The toxin RelE, from an addiction module of Streptomycetaceae, poses a problem of mixed charge. Its site is a largely helical surface where arginines and glutamates lie side by side, interrupted by leucine and tyrosine and bordered by an acidic tail. A binder side chain that reaches for an opposite charge here can easily end up beside a like one.

The target sequence is: MGGEWYSIELEPEVREWLERCSLGEYRAAERFADRLAEEGELLPFPIASHLGGPVRELRIGPMRVTYWLAPGRRAVLLTVFRKTRSSEVYQVERAIRVQKTCAAQHGPAEGHDTYSRAEEEL

The starting design, a 64-residue minibinder, is: MEAYLKKFGNRLEDYELRKTPEPDYYVVRVRLKDKNVVYIAWFKEENGELVFVEQRKLRIRPRR

Co-folded model of the target and the binder:
Amino acid sequence: MGGEWYSIELEPEVREWLERCSLGEYRAAERFADRLAEEGELLPFPIASHLGGPVRELRIGPMRVTYWLAPGRRAVLLTVFRKTRSSEVYQVERAIRVQKTCAAQHGPAEGHDTYSRAEEEL
Amino acid sequence: MEAYLKKFGNRLEDYELRKTPEPDYYVVRVRLKDKNVVYIAWFKEENGELVFVEQRKLRIRPRR
Repeated sequence: MGGEWYSIELEPEVREWLERCSLGEYRAAERFADRLAEEGELLPFPIASHLGGPVRELRIGPMRVTYWLAPGRRAVLLTVFRKTRSSEVYQVERAIRVQKTCAAQHGPAEGHDTYSRAEEEL
Repeated sequence: MEAYLKKFGNRLEDYELRKTPEPDYYVVRVRLKDKNVVYIAWFKEENGELVFVEQRKLRIRPRR
């Protein structure tokens, strides 16, 4: 199994965040996404944790990137938020709603952006 | 930034420049006519000019 990594897919919110975040945030997101792609469900606390139902989160400094592990070795990044409270009930509920929509879409049609670390062309 | 964008030539569809959370840093999203690819590039403002720092290529599947 040494060559089968998870594909990293992005819901629009996460793609949009990556397009406008700081360079430091982008680099951190890359490192965490690489680990997630390699380790999948084995990614340990405190890097990742469960939130609710099938939804987990990547813990990137003050930022949280929620995700779920979809069939077919896909890790889908769902939402992004800055942790500002000890409890983020709204953010957990929102991530679950996005996950349910995501799961429904993957059955009949594929419309997700994908993340890949490609060589620079310029 | 002008020189950077020029390298895309006729492939360029549009771009959007935004400030980042870091002071003096800007990020430009470059969309190409190939809808499967977006470039993200960071620039630092120095003496009134934007100086290229780094870029990344992001592969995208268009929404249907």

All structures and binding outcomes described here come from computation, not measurement.

The starting binder meets the target mainly through its strands. Its Arg18, Arg29 and Trp42 face the target stretch from Arg15 to Tyr26, while its fourth strand runs past target Arg27 and Glu30 and along the tail. Every mutation is made in the binder, on the parent sequence, meaning the best design at that point.

For p.Arg56Trp with p.Arg61Lys, the predicted change in binding is a decrease. In the parent, fourth-strand Arg56 lies against target Tyr26 and forms salt bridges with Glu30 and Glu120, whereas loop residue Arg61 only grazes the tail. The mutant cannot be placed reliably on the target. Losing those bridges is a plausible cause, though this pair does not separate the mutations.

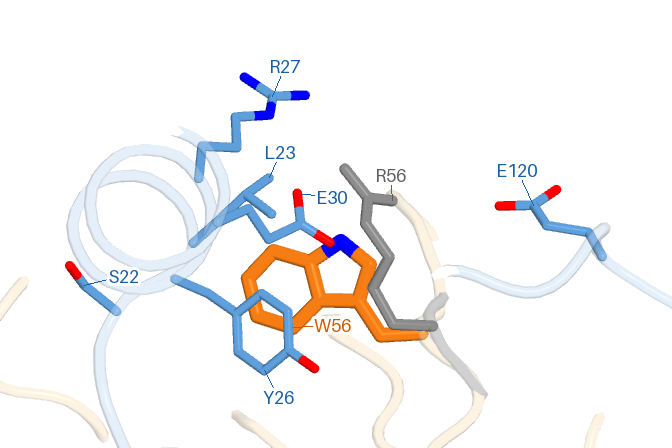
p.Arg56Trp overlaid on the parent pose, with the old side chain gray, the new one orange, and target residues including Tyr26, Glu30 and Glu120 blue. Here and below, any dashes link polar atoms that lie close in one sampled model; the discussion ignores those that don't recur across predictions.

The mutant combining p.Pro21Met and p.Pro62Tyr is predicted to be a weaker binder than the parent sequence. Both prolines sit in binder loops, Pro21 at the edge of target Arg20, Ser22 and Glu25, and Pro62 without a lasting partner. These sparse contacts do not explain the loss, and the mutant's pose is uncertain.

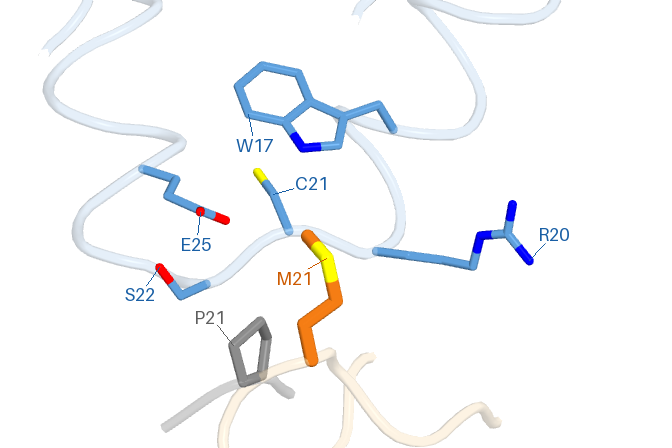
p.Pro21Met near target Arg20, Ser22 and Glu25.

When p.Glu54Ser is modeled, the complex is destabilized. Binder Glu54, on the fourth strand, rests against target Leu23 and pairs with Arg27. No dependable pose emerges for the mutant, but a short, neutral serine probably cannot replace either interaction.

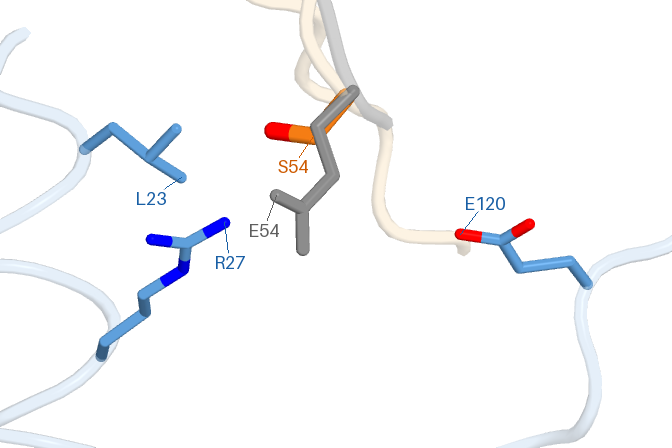
p.Glu54Ser overlaid on the parent pose, beside target Leu23, Arg27 and Glu120.

With p.Arg18Asn, p.Val53Ser, p.Arg56Glu and p.Leu58Val together, computed binding decreases. On the parent's strands, Arg18 meets target Arg20, Val53 skims target Leu23, and Leu58 leans on target Tyr115. Reversing the charge of binder Arg56 would set an acid against target Glu30 and Glu120, but the mutant's placement is unresolved and no single mutation can be blamed.

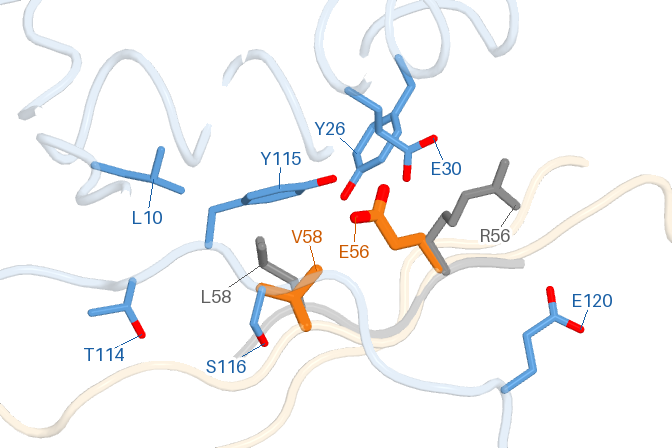
p.Arg56Glu and p.Leu58Val overlaid on the parent pose, near target Tyr26, Glu30, Tyr115 and Glu120.

Built from the same parent, the mutant with p.Arg18Tyr, p.Pro21Lys, p.Arg29Ser and p.Ile60Val is predicted to be by far the stronger binder. On the first strand, Tyr18 hydrogen-bonds to target Arg20, where one arginine previously faced another. Loop residue Lys21 gains a salt bridge to target Glu25, although it also approaches target Arg82. On the second strand, Ser29 removes a positive charge from beside target Arg15 and gives up the bridge to target Glu19, which binder Arg31 takes over. Val60, in a loop, keeps the contact with target Asp113 and adds Arg15.

Elsewhere, binder Thr20 meets target Ser22, binder Glu16 comes close to the like-charged target Glu19, and binder Arg56 loses its bridge to target Glu120. Better charge matching overall may explain the gain, but the credit belongs to the set. This mutant becomes the parent sequence.

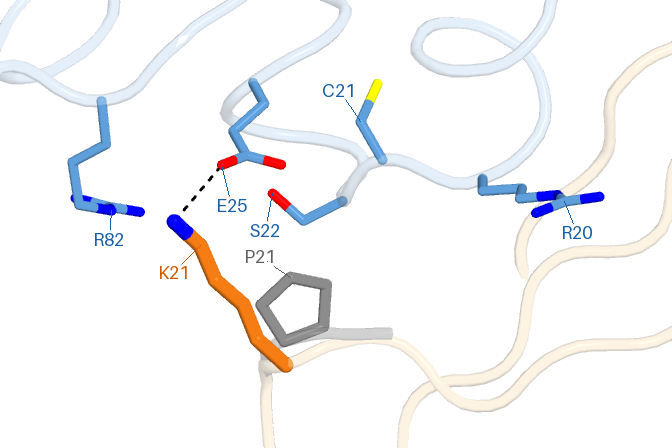
p.Pro21Lys with target Arg20, Ser22, Glu25 and Arg82.

Modeling p.Glu54Val greatly destabilizes the complex. Valine holds neither target Leu23 nor Arg27, and the bridge from binder Arg31 to target Glu19 also disappears. Since valine generally suits strands and serine also loses here, the likely requirement is glutamate's reach and negative charge.

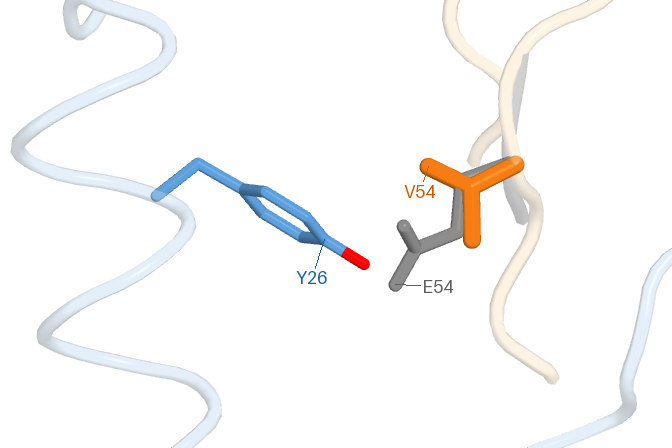
p.Glu54Val near target Tyr26, with the parent overlaid on the mutant pose.

For p.Glu22His with p.Arg63Asn, predicted binding is essentially unchanged, and the parent sequence stays. Both positions are in loops. His22 loosens the contact with target Ser22, and Asn63 loses a salt bridge to target Asp113 along with an unfavorable approach to Arg15. The lost attraction and repulsion may roughly cancel.

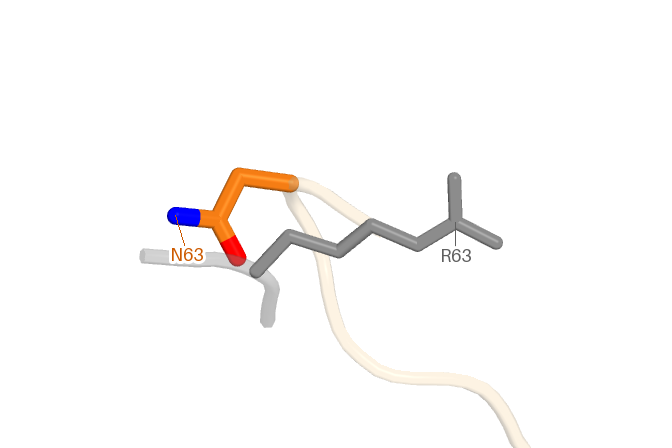
p.Arg63Asn with the parent overlaid on the mutant pose and no target residue near enough to draw.

The mutant pairing p.Trp42Tyr with p.Arg63Asn is expected to bind far more weakly than the parent. Binder Trp42, on the third strand, hydrogen-bonds to the backbone of target Cys21 and covers Ser22, Leu23 and Tyr26. The mutant has no trustworthy pose. Because p.Arg63Asn is tolerated in the preceding pair, suspicion falls on the loss of the broad indole ring and its NH donor, although that change is not tested alone.

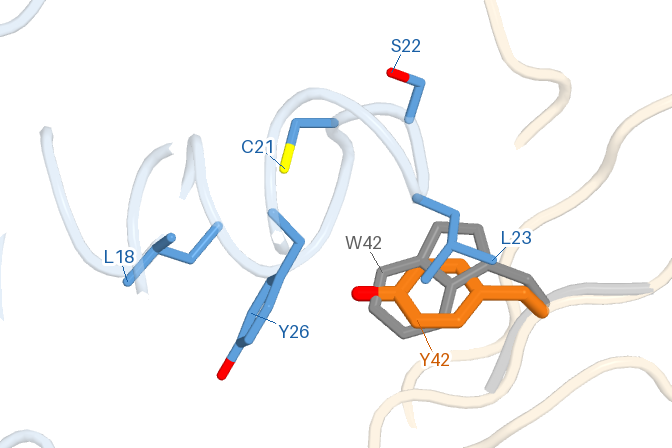
p.Trp42Tyr overlaid on the parent pose, against target Cys21, Ser22, Leu23 and Tyr26.

With p.Val38Arg, the modeled complex is less stable. Third-strand Val38 only brushes target Arg15 and Glu19. Arginine forms a salt bridge with that glutamate but presses against the positive Arg15, while binder Arg31 loses its own bridge to the same glutamate. The new pair seems merely to replace an existing one.

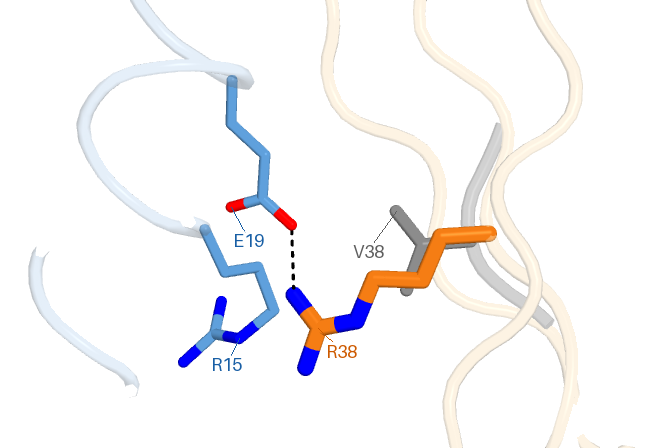
p.Val38Arg beside target Arg15 and Glu19.

The computed effect of p.Glu22Tyr with p.Pro62Lys is a large decrease in binding. In the parent's loops, Glu22 touches target Ser22 and Pro62 has no consistent contact. The mutant's position on the target is unclear, and the old contacts do not account for so large a loss.

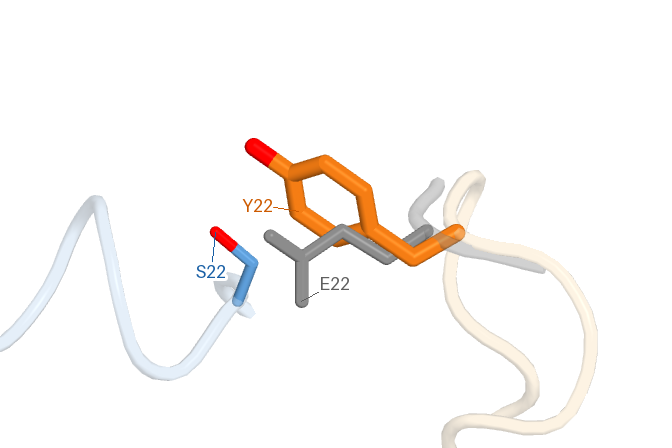
p.Glu22Tyr overlaid on the parent pose, next to target Ser22.

The p.Glu22Asp mutant is predicted to bind more strongly than its parent and becomes the new parent sequence. Aspartate keeps the loop's negative charge on a side chain one methylene shorter, and its contact with target Ser22 becomes marginal. The contacts offer no explanation for the gain.

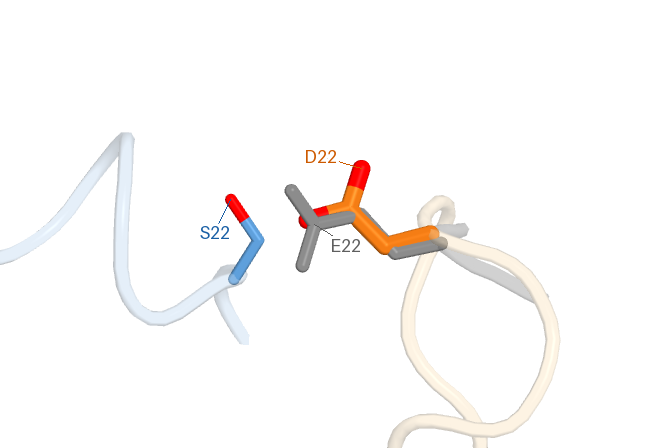
p.Glu22Asp next to target Ser22.

When p.Tyr18Gln and p.Ile40Lys are modeled together, the complex is strongly destabilized. The parent's Tyr18 lies along target Arg20 and hydrogen-bonds to it, and its third-strand Ile40 fits against target Glu19 and Tyr26. Removing the ring or putting a charge in place of nonpolar packing could each be costly, but the mutations are not separated and the new geometry is uncertain.

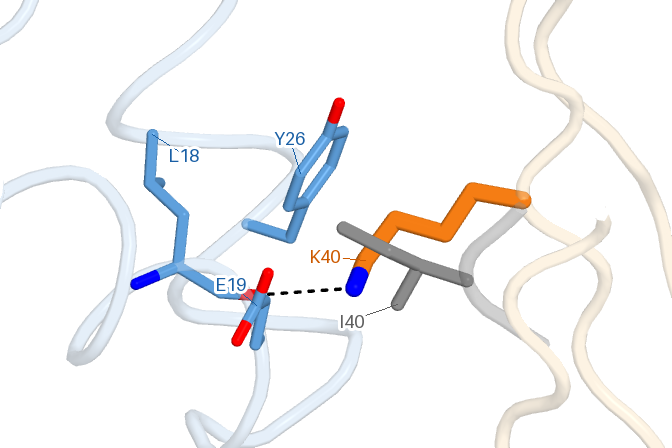
p.Ile40Lys among target Leu18, Glu19 and Tyr26.

For p.Arg56His, predicted binding falls sharply. Binder Arg56 extends across target Tyr26 to a salt bridge with Glu30. The mutant yields no reliable pose, but histidine is shorter and mostly uncharged, so it probably cannot make that pair. Arginine appears worth keeping despite nearby target Arg27.

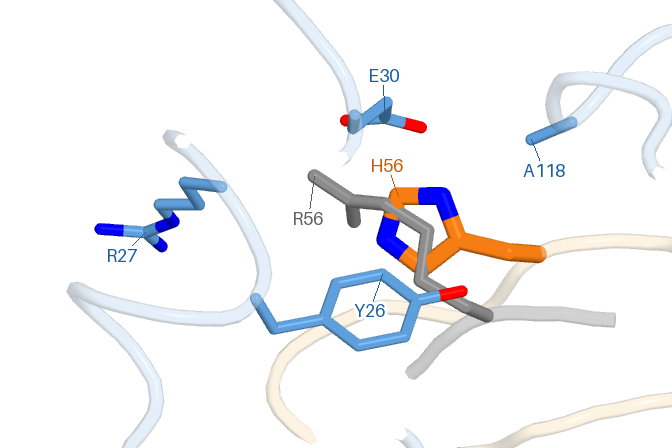
p.Arg56His with target Tyr26, Arg27 and Glu30.

The mutant carrying p.Phe8Tyr, p.Asp22Ser, p.Arg56Glu and p.Leu58Phe is computed to be a much weaker binder. In the parent, helix residue Phe8 contacts target Leu122, Asp22 skims target Ser22, and Leu58 nestles against target Leu10 and Tyr115. Binder Glu56 would again face target Glu30. That repulsion fits the other losses at this position, but the pose is unresolved and any of the mutations may contribute.

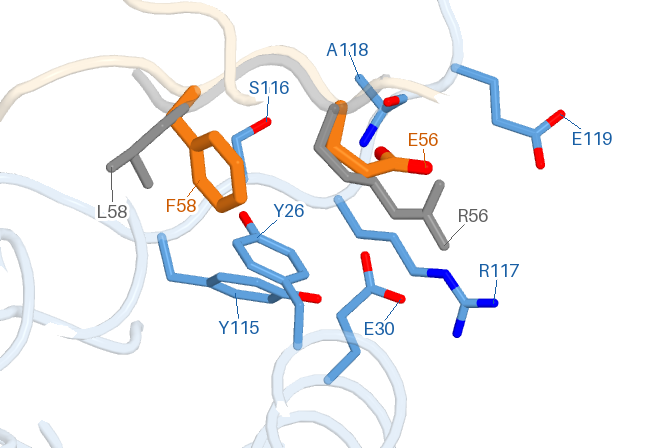
p.Arg56Glu and p.Leu58Phe overlaid on the parent pose, near target Tyr26, Glu30 and Tyr115.

Modeling p.Asn36Pro with p.Val38Leu stabilizes the complex, and both pass into the parent sequence. Leu38 settles against target Glu19, which valine scarcely reaches, without the charge that arginine brings near target Arg15. Binder position 36 has no steady contact before or after, though proline may stiffen its loop. Elsewhere, binder Leu58 gains target Leu18, and binder Arg61 hydrogen-bonds to the backbone of target Gly111. Either mutation, or both, may be responsible.

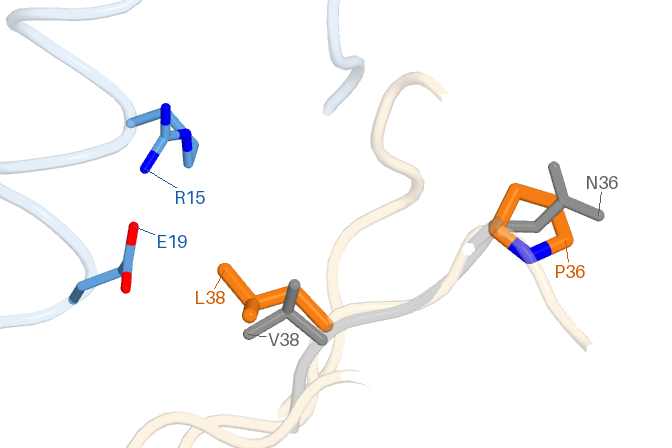
p.Val38Leu and p.Asn36Pro with target Arg15 and Glu19.

For p.Arg61Lys alone, no appreciable change in binding is predicted, and the parent keeps arginine. Lysine loses the contact with target Gly111 but retains packing against His112 and the hydrogen bond from its own backbone to target Asp113. The Gly111 bond therefore looks dispensable. This also points to p.Arg56Trp as the harmful half of the first mutant, although the parent differs.

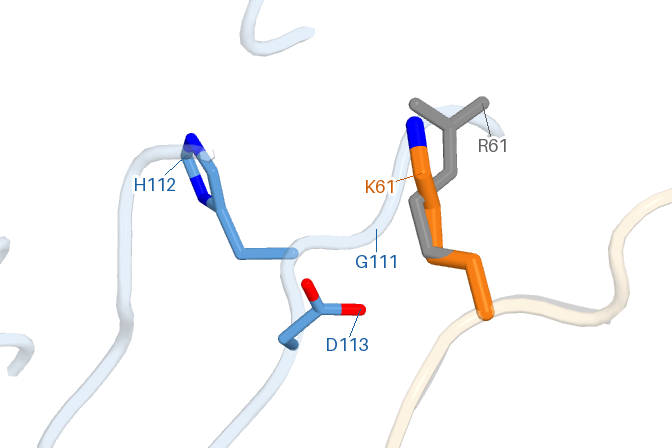
p.Arg61Lys alongside target Gly111, His112 and Asp113.

Set against the parent sequence, the p.Arg56Asn mutant is predicted to be far weaker. Asparagine hydrogen-bonds to target Tyr26 and Glu30, but the salt bridge is gone and the binder shifts, losing the hydrogen bond from its Tyr18 to target Arg20. New contacts around target Glu19 and Arg20 do not appear to compensate. Keeping the same partners seems insufficient without arginine's length and charge.

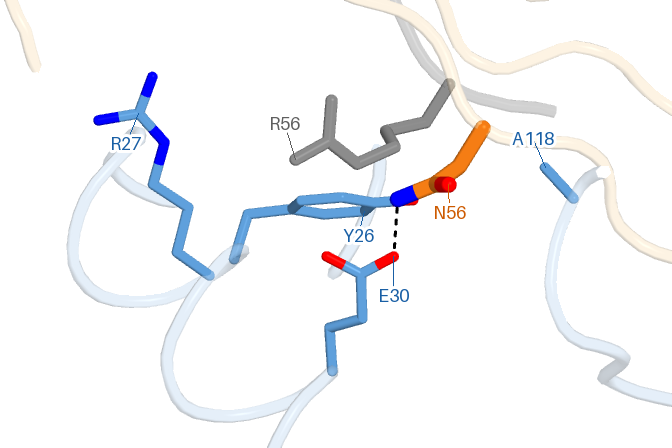
p.Arg56Asn with target Tyr26, Arg27 and Glu30.

When p.Lys57Ser is modeled, the complex is greatly destabilized. Fourth-strand Lys57 lies against target Glu120, whereas serine meets target Glu119. Distant contacts rearrange too: binder Tyr18 loses its hydrogen bond to target Arg20, and binder Thr20 leaves target Ser22. A long, positive side chain beside the acidic tail may help align the whole interface, though the local change alone hardly explains the size of the loss.

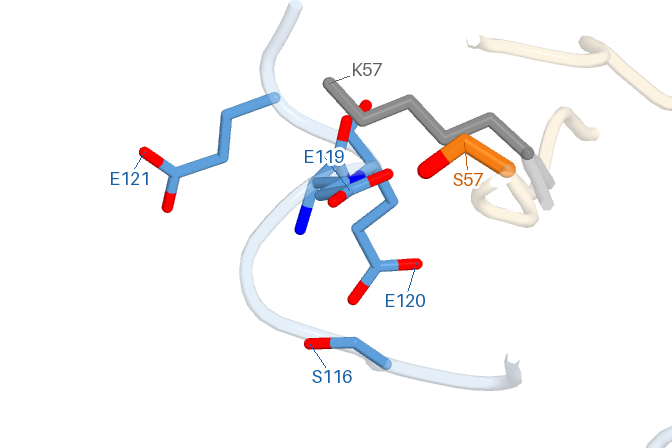
p.Lys57Ser near target Glu119, Glu120 and Glu121.

The best design overall carries p.Arg18Tyr, p.Pro21Lys, p.Glu22Asp, p.Arg29Ser, p.Asn36Pro, p.Val38Leu and p.Ile60Val. It is predicted to bind far better than the starting design, with a confidently modeled interface.

Its sequence is: MEAYLKKFGNRLEDYELYKTKDPDYYVVSVRLKDKPVLYIAWFKEENGELVFVEQRKLRVRPRR

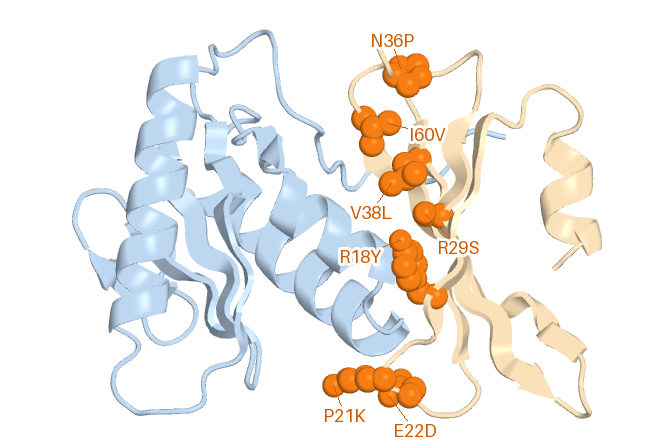
The whole final complex, with the target pale blue, the binder pale orange, and side chains that differ from the start as orange spheres.

The predictions favor a binder whose fourth strand answers the target's charges with long side chains: Glu54 for target Arg27, Arg56 for target Glu30 and Tyr26, and Lys57 beside the acidic tail. Every single replacement tried at these positions lowers predicted binding. Nonpolar packing comes from binder Trp42 over target Leu23 and Tyr26, binder Ile40 against target Glu19 and Tyr26, and binder Leu58 against target Leu10, Leu18 and Tyr115. These look worth preserving, though they are only mutated in combination. Binder positions 59 and 61 hold the tail through their backbones, and 61 accepts lysine as well as arginine.

Around target Arg15, Glu19 and Arg20, the models favor neutral binder side chains: tyrosine at 18, serine at 29 and leucine at 38. These come with a lysine at 21 for target Glu25, proline at 36 and valine at 60, all supported as parts of combinations. Aspartate at binder position 22 is favored over glutamate on its own, for no evident structural reason. The predictions argue against shortening or neutralizing the fourth strand's charged anchors, and against adding a salt bridge that displaces an existing one while crowding a like charge.